Researcher: The surface this minibinder covers on Paenibacillus flagellar assembly factor FliW is a largely hydrophobic stretch of strands, loops and helix, edged with charged residues.

The target is: MIHQALQNMRIDLANSIIGFEHLKYFKLEGINEESPYAMLNSDEDEGIGFVVVSPFDTYPEYEFRINDEVLENLNIKQPEDVAVYSIVTVKQPFSKSTMNLVAPIVINVSRGEGRQVILNHTDYKINAELFPLRNGEEKTC

The starting binder is: QILSAKIYSKDDRLYIEVGGKPFEYEEFKDPDARILILLFFKRFKRQGLYTKEMEEFYEKILRLQ

Computed backbone of the complex, before any changes:
């Protein structure tokens, strides 16, 4: 689910969004309290936003280590400080859409500061299925 | 991703283009596909960019079974 502390908070992503490094400030807008989906909207360019999803609802075993530099830069001291989102690649039909598990966005929920990070040495996919149960019987990250 | 939506008719079928991709009205019978409409229209409502045409499209979606 989208972390409620982030609703309508300005999030400083430190120019870390790949391909959009000219954009620094964003806001998350969820559908409701129960949905893992949100729009990550640029505060600096009203035409730019990303569909994002909390990856743990689709892939409960998704996990990764946040490196020490990022932990320090974001002032992350414990797991509950962090919210994680994956950018969705929207496809037609929508059931074939994918989510990026290699480059999650990590956010300190109390500070509104975050970064898109690239996971090294992972078997996760840039194009993980958003609806794996509809596209097969077995989930694959 | 570009935050845009455009509603149009082609060959007597109703479509919405969201994020540069076209979706036929009847695809929103699938509740997962409605995620797109909920996200884009909520953003447009908050920004004052929500049109009567978008509202009519949303109301039609709600009648799908």

Modeller: All structures and binding changes here are computed, and none is confirmed by measurement.

Researcher: Is Q1M+Q47K harmful or helpful?

Modeller: Helpful, the predictions say, so it becomes the baseline. Binder M1 keeps a backbone hydrogen bond with target G49 and trades glutamine's other contacts for packing against target V90. On binder helix 2, K47 turns a glancing contact with target E46 into a salt bridge. Either substitution could be responsible.

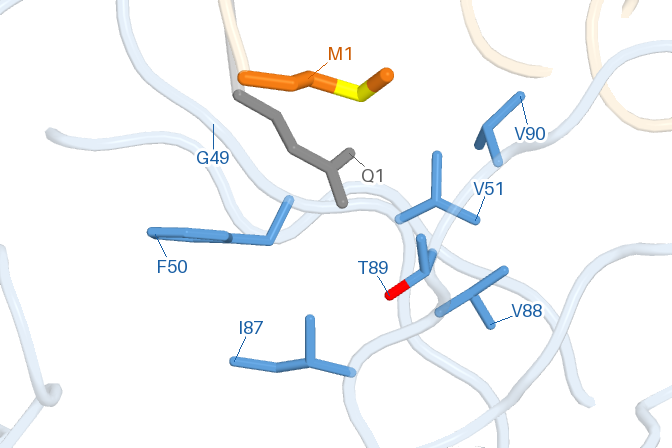
Q1M near target G49 and V90, with the old side chain gray, the new one orange and target residues blue. Dashes in these pictures mark polar contacts in a single prediction; some don't hold up in repeat predictions, and the text doesn't count them.

Researcher: True or false: relative to the baseline, K21Q+L39Y would favor binding.

Modeller: False; it is predicted to disfavor binding strongly. Binder L39 nestles against target I31, Y37, A38 and V51. Tyrosine leaves the last three and hydrogen-bonds to target E29 and N41, perhaps being too large for that hydrophobic spot. Binder Q21 still meets target V90.

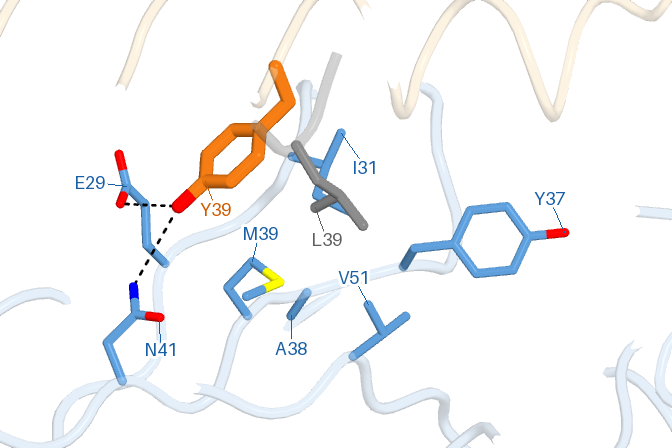
L39Y among target E29, I31, N41 and V51.

Researcher: Would D32E+L36Y hurt how the binder sticks?

Modeller: Yes, it's predicted to hurt badly. Binder E32 preserves the salt bridge to target R134. Y36 adds target V51 to leucine's partners, V90 and F94, but binder M1 loses its hold, so the ring may crowd the interface.

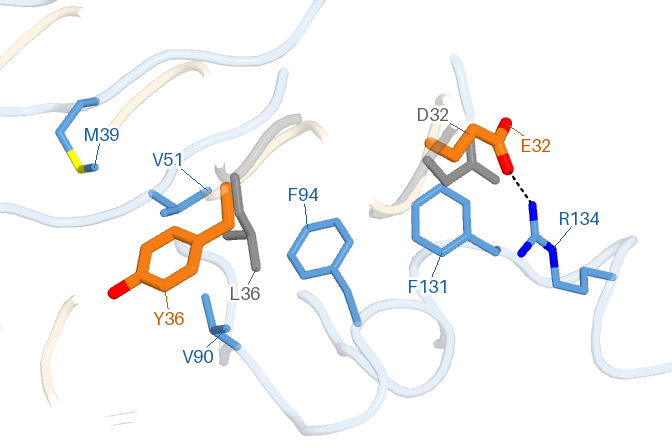
D32E+L36Y with target V51, V90, F94 and R134.

Researcher: Would M1I+D30W be preferred over the baseline?

Modeller: No, the baseline is predicted to bind far better. Tryptophan removes the charge pairing binder D30 with target R134, and isoleucine branches near the bonded N-terminal backbone. The variant has no reliable placement, so the cause is uncertain.

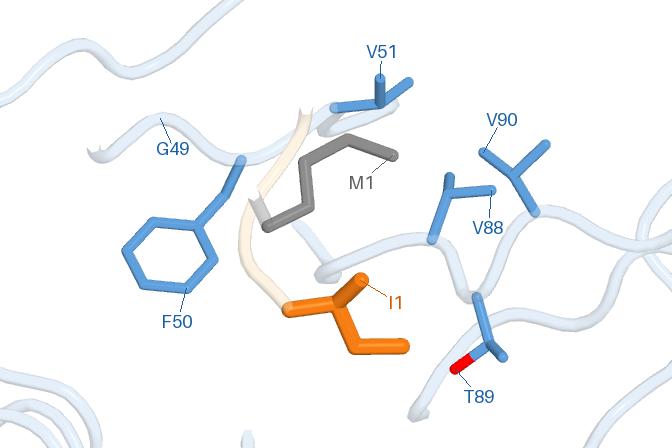
M1I beside target G49 and V90.

Researcher: Can L36H+F40D be regarded as beneficial?

Modeller: No, it is modelled as severely detrimental, with no dependable pose. Binder L36 covers target V90 and F94, and binder F40 covers target M39. Polar replacements probably suit these greasy partners poorly.

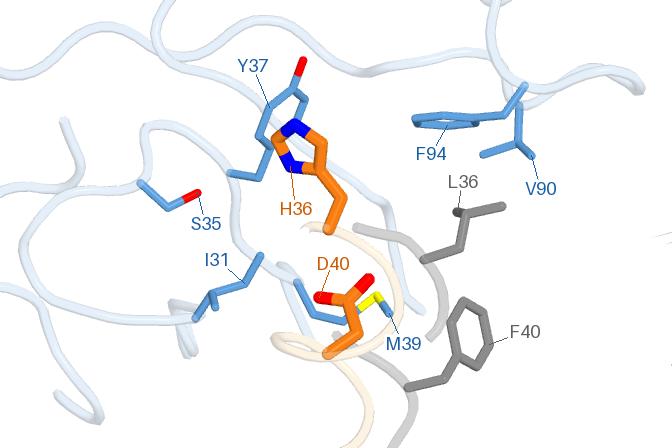
L36H+F40D laid onto the earlier pose, near target M39, V90 and F94.

Researcher: Is A33L+L36I harmful or helpful?

Modeller: Very harmful, by prediction. Binder L33 reaches target F94, which alanine only grazes, while I36 exchanges target V90 for Y37 and V51. The binder's N-terminus loses contacts, suggesting that shape matters as well as hydrophobicity.

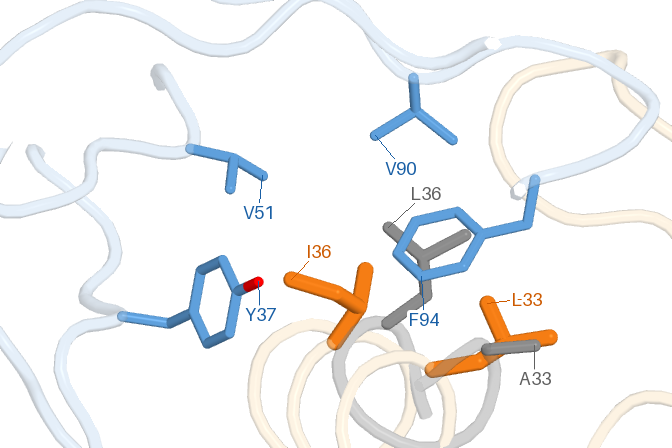
A33L+L36I with target Y37, V51, V90 and F94.

Researcher: True or false: M1L+F23M would favor binding.

Modeller: False; predicted binding falls sharply, and the pose is unresolved. F23, on binder strand 3, lies against target V90, K91, Q92 and F94. Methionine may be a poor stand-in for its broad ring, though M1L could contribute.

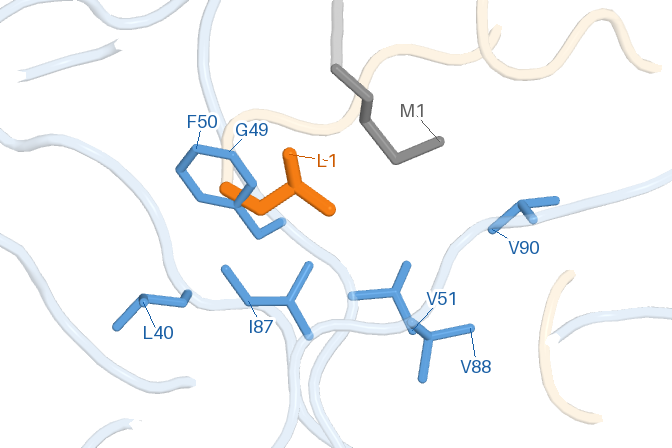
M1L laid onto the earlier pose, near target G49 and V90.

Researcher: Would D30M+L36T hurt?

Modeller: Yes, it's expected to hurt greatly. No trustworthy pose emerges, but the step removes the charge facing target R134 and shrinks the hydrophobic cover over target V90 and F94, both plausible costs.

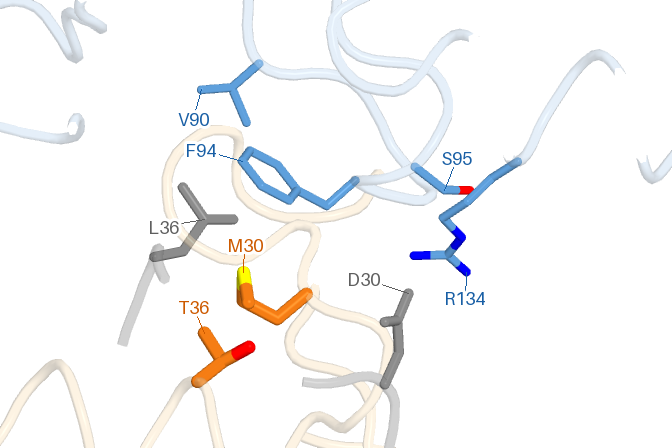
D30M+L36T laid onto the earlier pose, near target V90, F94 and R134.

Researcher: Would E27L+R43L be preferred?

Modeller: No, the baseline's computed binding is much better. There, binder E27 hydrogen-bonds to target Q92, and binder R43 to target N41 and the E46 backbone. Leucine side chains cannot do this, which may be why the variant has no convincing placement.

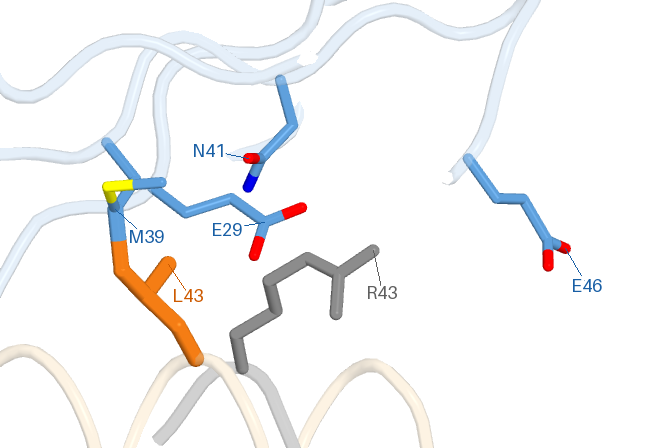
R43L near target N41 and E46.

Researcher: Can I2R+K47R be regarded as beneficial?

Modeller: Yes, it is predicted to be beneficial, and both substitutions join the baseline. Where binder I2 only brushes the target, R2 rests on target I48 and forms a salt bridge with D45. Binder position 47 switches its salt bridge from target E46 to E29. Arginine's reach seems to suit this acidic rim, though neither substitution is isolated.

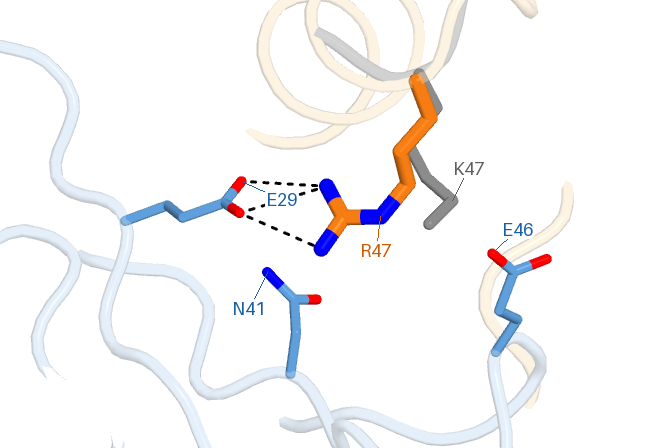
K47R with target E29, N41 and E46.

Researcher: Is A33L+I35D harmful or helpful?

Modeller: Very harmful, in the prediction. Binder L33 gains target F94, but position 35 gives up target Y37 and F94 for I31. Putting a charge where isoleucine meets aromatic rings is probably costly.

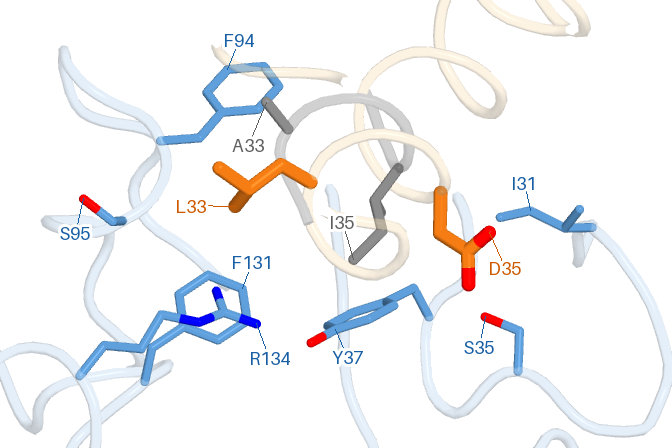
A33L+I35D near target I31, Y37 and F94.

Researcher: True or false: I35D+K42R would favor binding.

Modeller: False; it is expected to disfavor binding heavily. Binder D35 finds a hydrogen bond to target S35 but again loses target F94. Binder R42 retains lysine's bonds to the target backbone at G30 and I31, so aspartate looks the likelier cause.

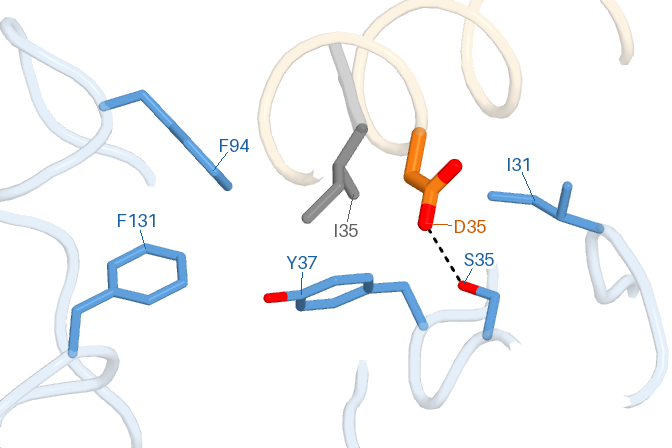
I35D with target S35, Y37 and F94.

Researcher: Would A33L+K42R hurt?

Modeller: Yes, a large loss is predicted even without that aspartate. Binder L33 meets target F94 and binder R42 keeps its backbone partners, so local contacts don't explain it. Elsewhere, binder L3, F23 and E27 each lose some packing.

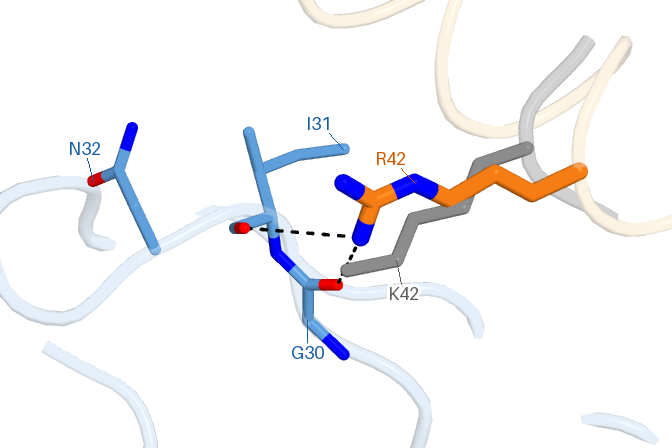
K42R beside target G30 and I31.

Researcher: Would K42R+R47M be preferred?

Modeller: No, the baseline is predicted to bind better. Binder M47 touches target E46 but cannot keep the salt bridge to target E29, and binder R43 loses its hydrogen bonds. Thinner polar contact along the rim may account for it.

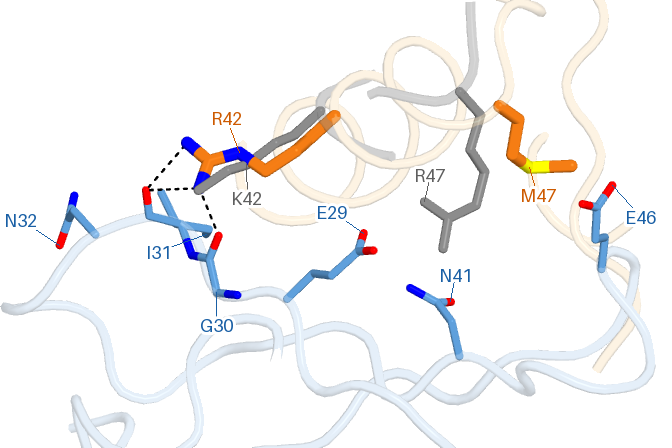
K42R+R47M with target E29, G30, I31 and E46.

Researcher: Can A33L+R43Q be regarded as beneficial?

Modeller: No, it is computed to be detrimental. The shorter binder Q43 keeps the bond to the target's E46 backbone but loses target N41. Binder L33 gains target F94 while binder I35 loses it, so either substitution may matter.

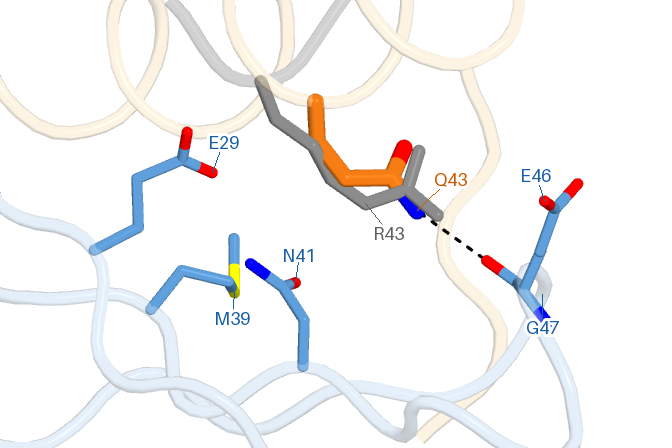
R43Q near target N41 and E46.

Researcher: Is M1F+D32N harmful or helpful?

Modeller: Strongly harmful, as modelled. Binder F1 adds packing against target V51, but neutral N32 loses the salt bridge to target R134, as does binder D30. That suggests the paired acids matter, although phenylalanine may share the blame.

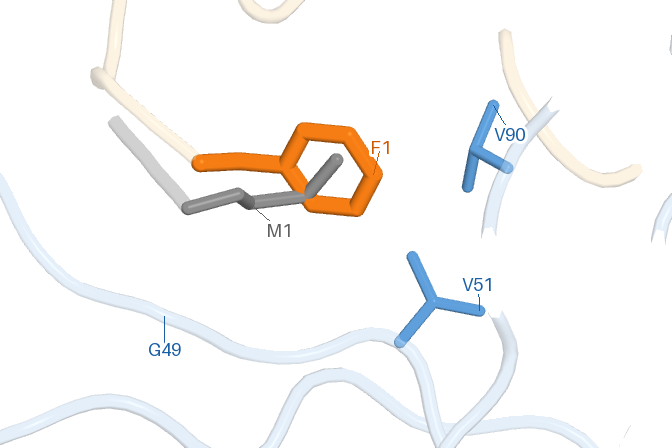
M1F with target G49, V51 and V90.

Researcher: True or false: K21R+K42L would favor binding.

Modeller: False; expected binding drops steeply. Binder R21 swaps packing on target V90 for a bond to its backbone. Binder L42 merely skims target G30 and I31, forfeiting lysine's hydrogen bonds, a likely cost.

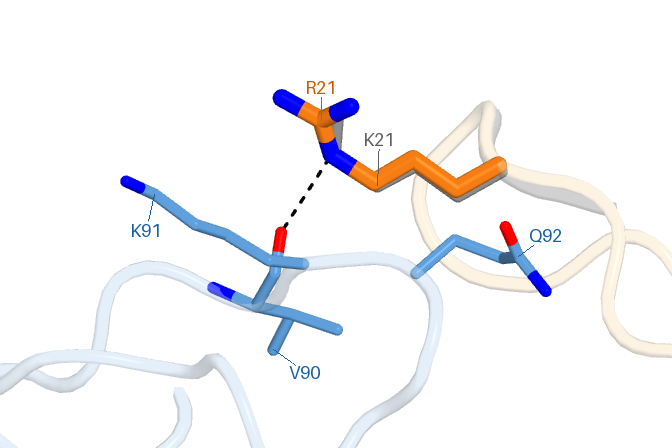
K21R beside target V90, K91 and Q92.

Researcher: Would M1N+F23Y hurt?

Modeller: Yes, it's predicted to hurt a lot. Both substitutions add polarity to side chains resting on target V90, which may be unfavorable, but the pose is too uncertain to tell.

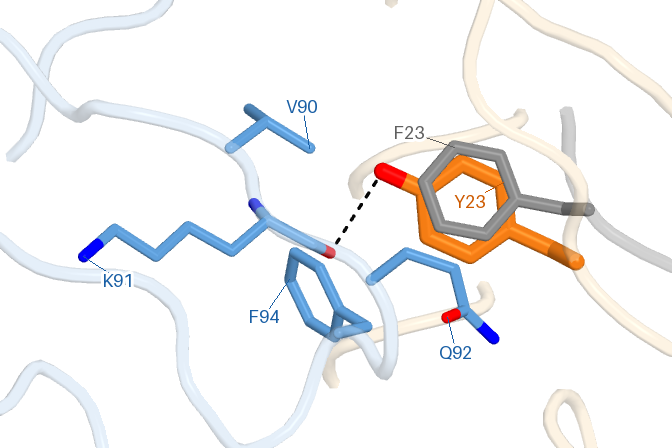
F23Y near target V90, K91, Q92 and F94.

Researcher: Would L38Y+R43E be preferred?

Modeller: No, the baseline is modelled to bind far better. Tyrosine adds bulk where binder L38 meets target I31, and glutamate brings negative charge near target E29 and E46. Repulsion is plausible, though no credible pose supports it.

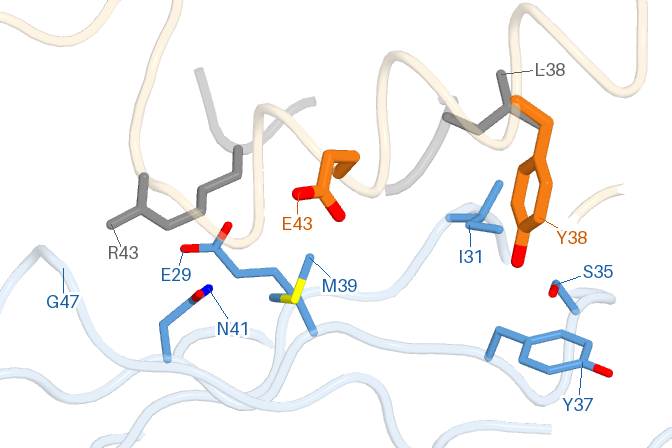
L38Y+R43E laid onto the earlier pose, near target E29, I31 and N41.

Researcher: Which design comes out best overall?

Modeller: The one carrying Q1M+I2R+Q47R, which is predicted to bind better than the start and has a confidently modelled interface.

Its sequence is: MRLSAKIYSKDDRLYIEVGGKPFEYEEFKDPDARILILLFFKRFKRRGLYTKEMEEFYEKILRLQ

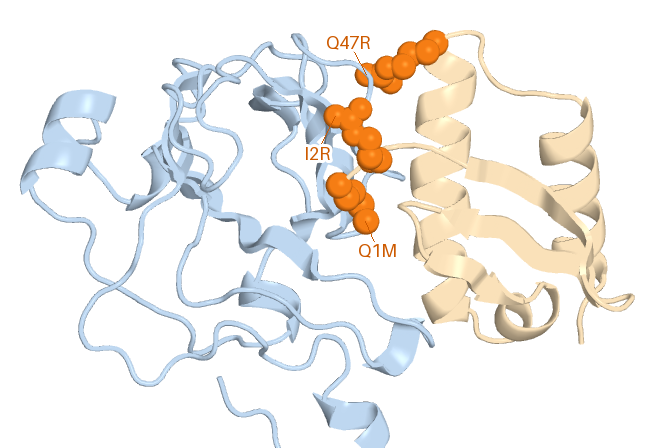
The final complex, target pale blue and binder pale orange, with Q1M+I2R+Q47R as orange spheres.

Researcher: What does this target want from a binder?

Modeller: The predictions favor a closely fitted hydrophobic center: binder F23, I35 and L36 around target F94, and binder L38, L39 and F40 over target I31, V51 and M39. Alongside, binder M1 and L3 make backbone bonds with target G49 and G47.

At the edges they favor complementary polar groups: binder R2 and R47 facing target D45 and E29, binder D30 and D32 facing target R134, and hydrogen bonds from binder E27, K42 and R43. They argue against adding polarity or bulk to the center, or stripping charge from the rim, and even conservative swaps warrant caution. Since every step pairs two substitutions, each position's preference remains an inference.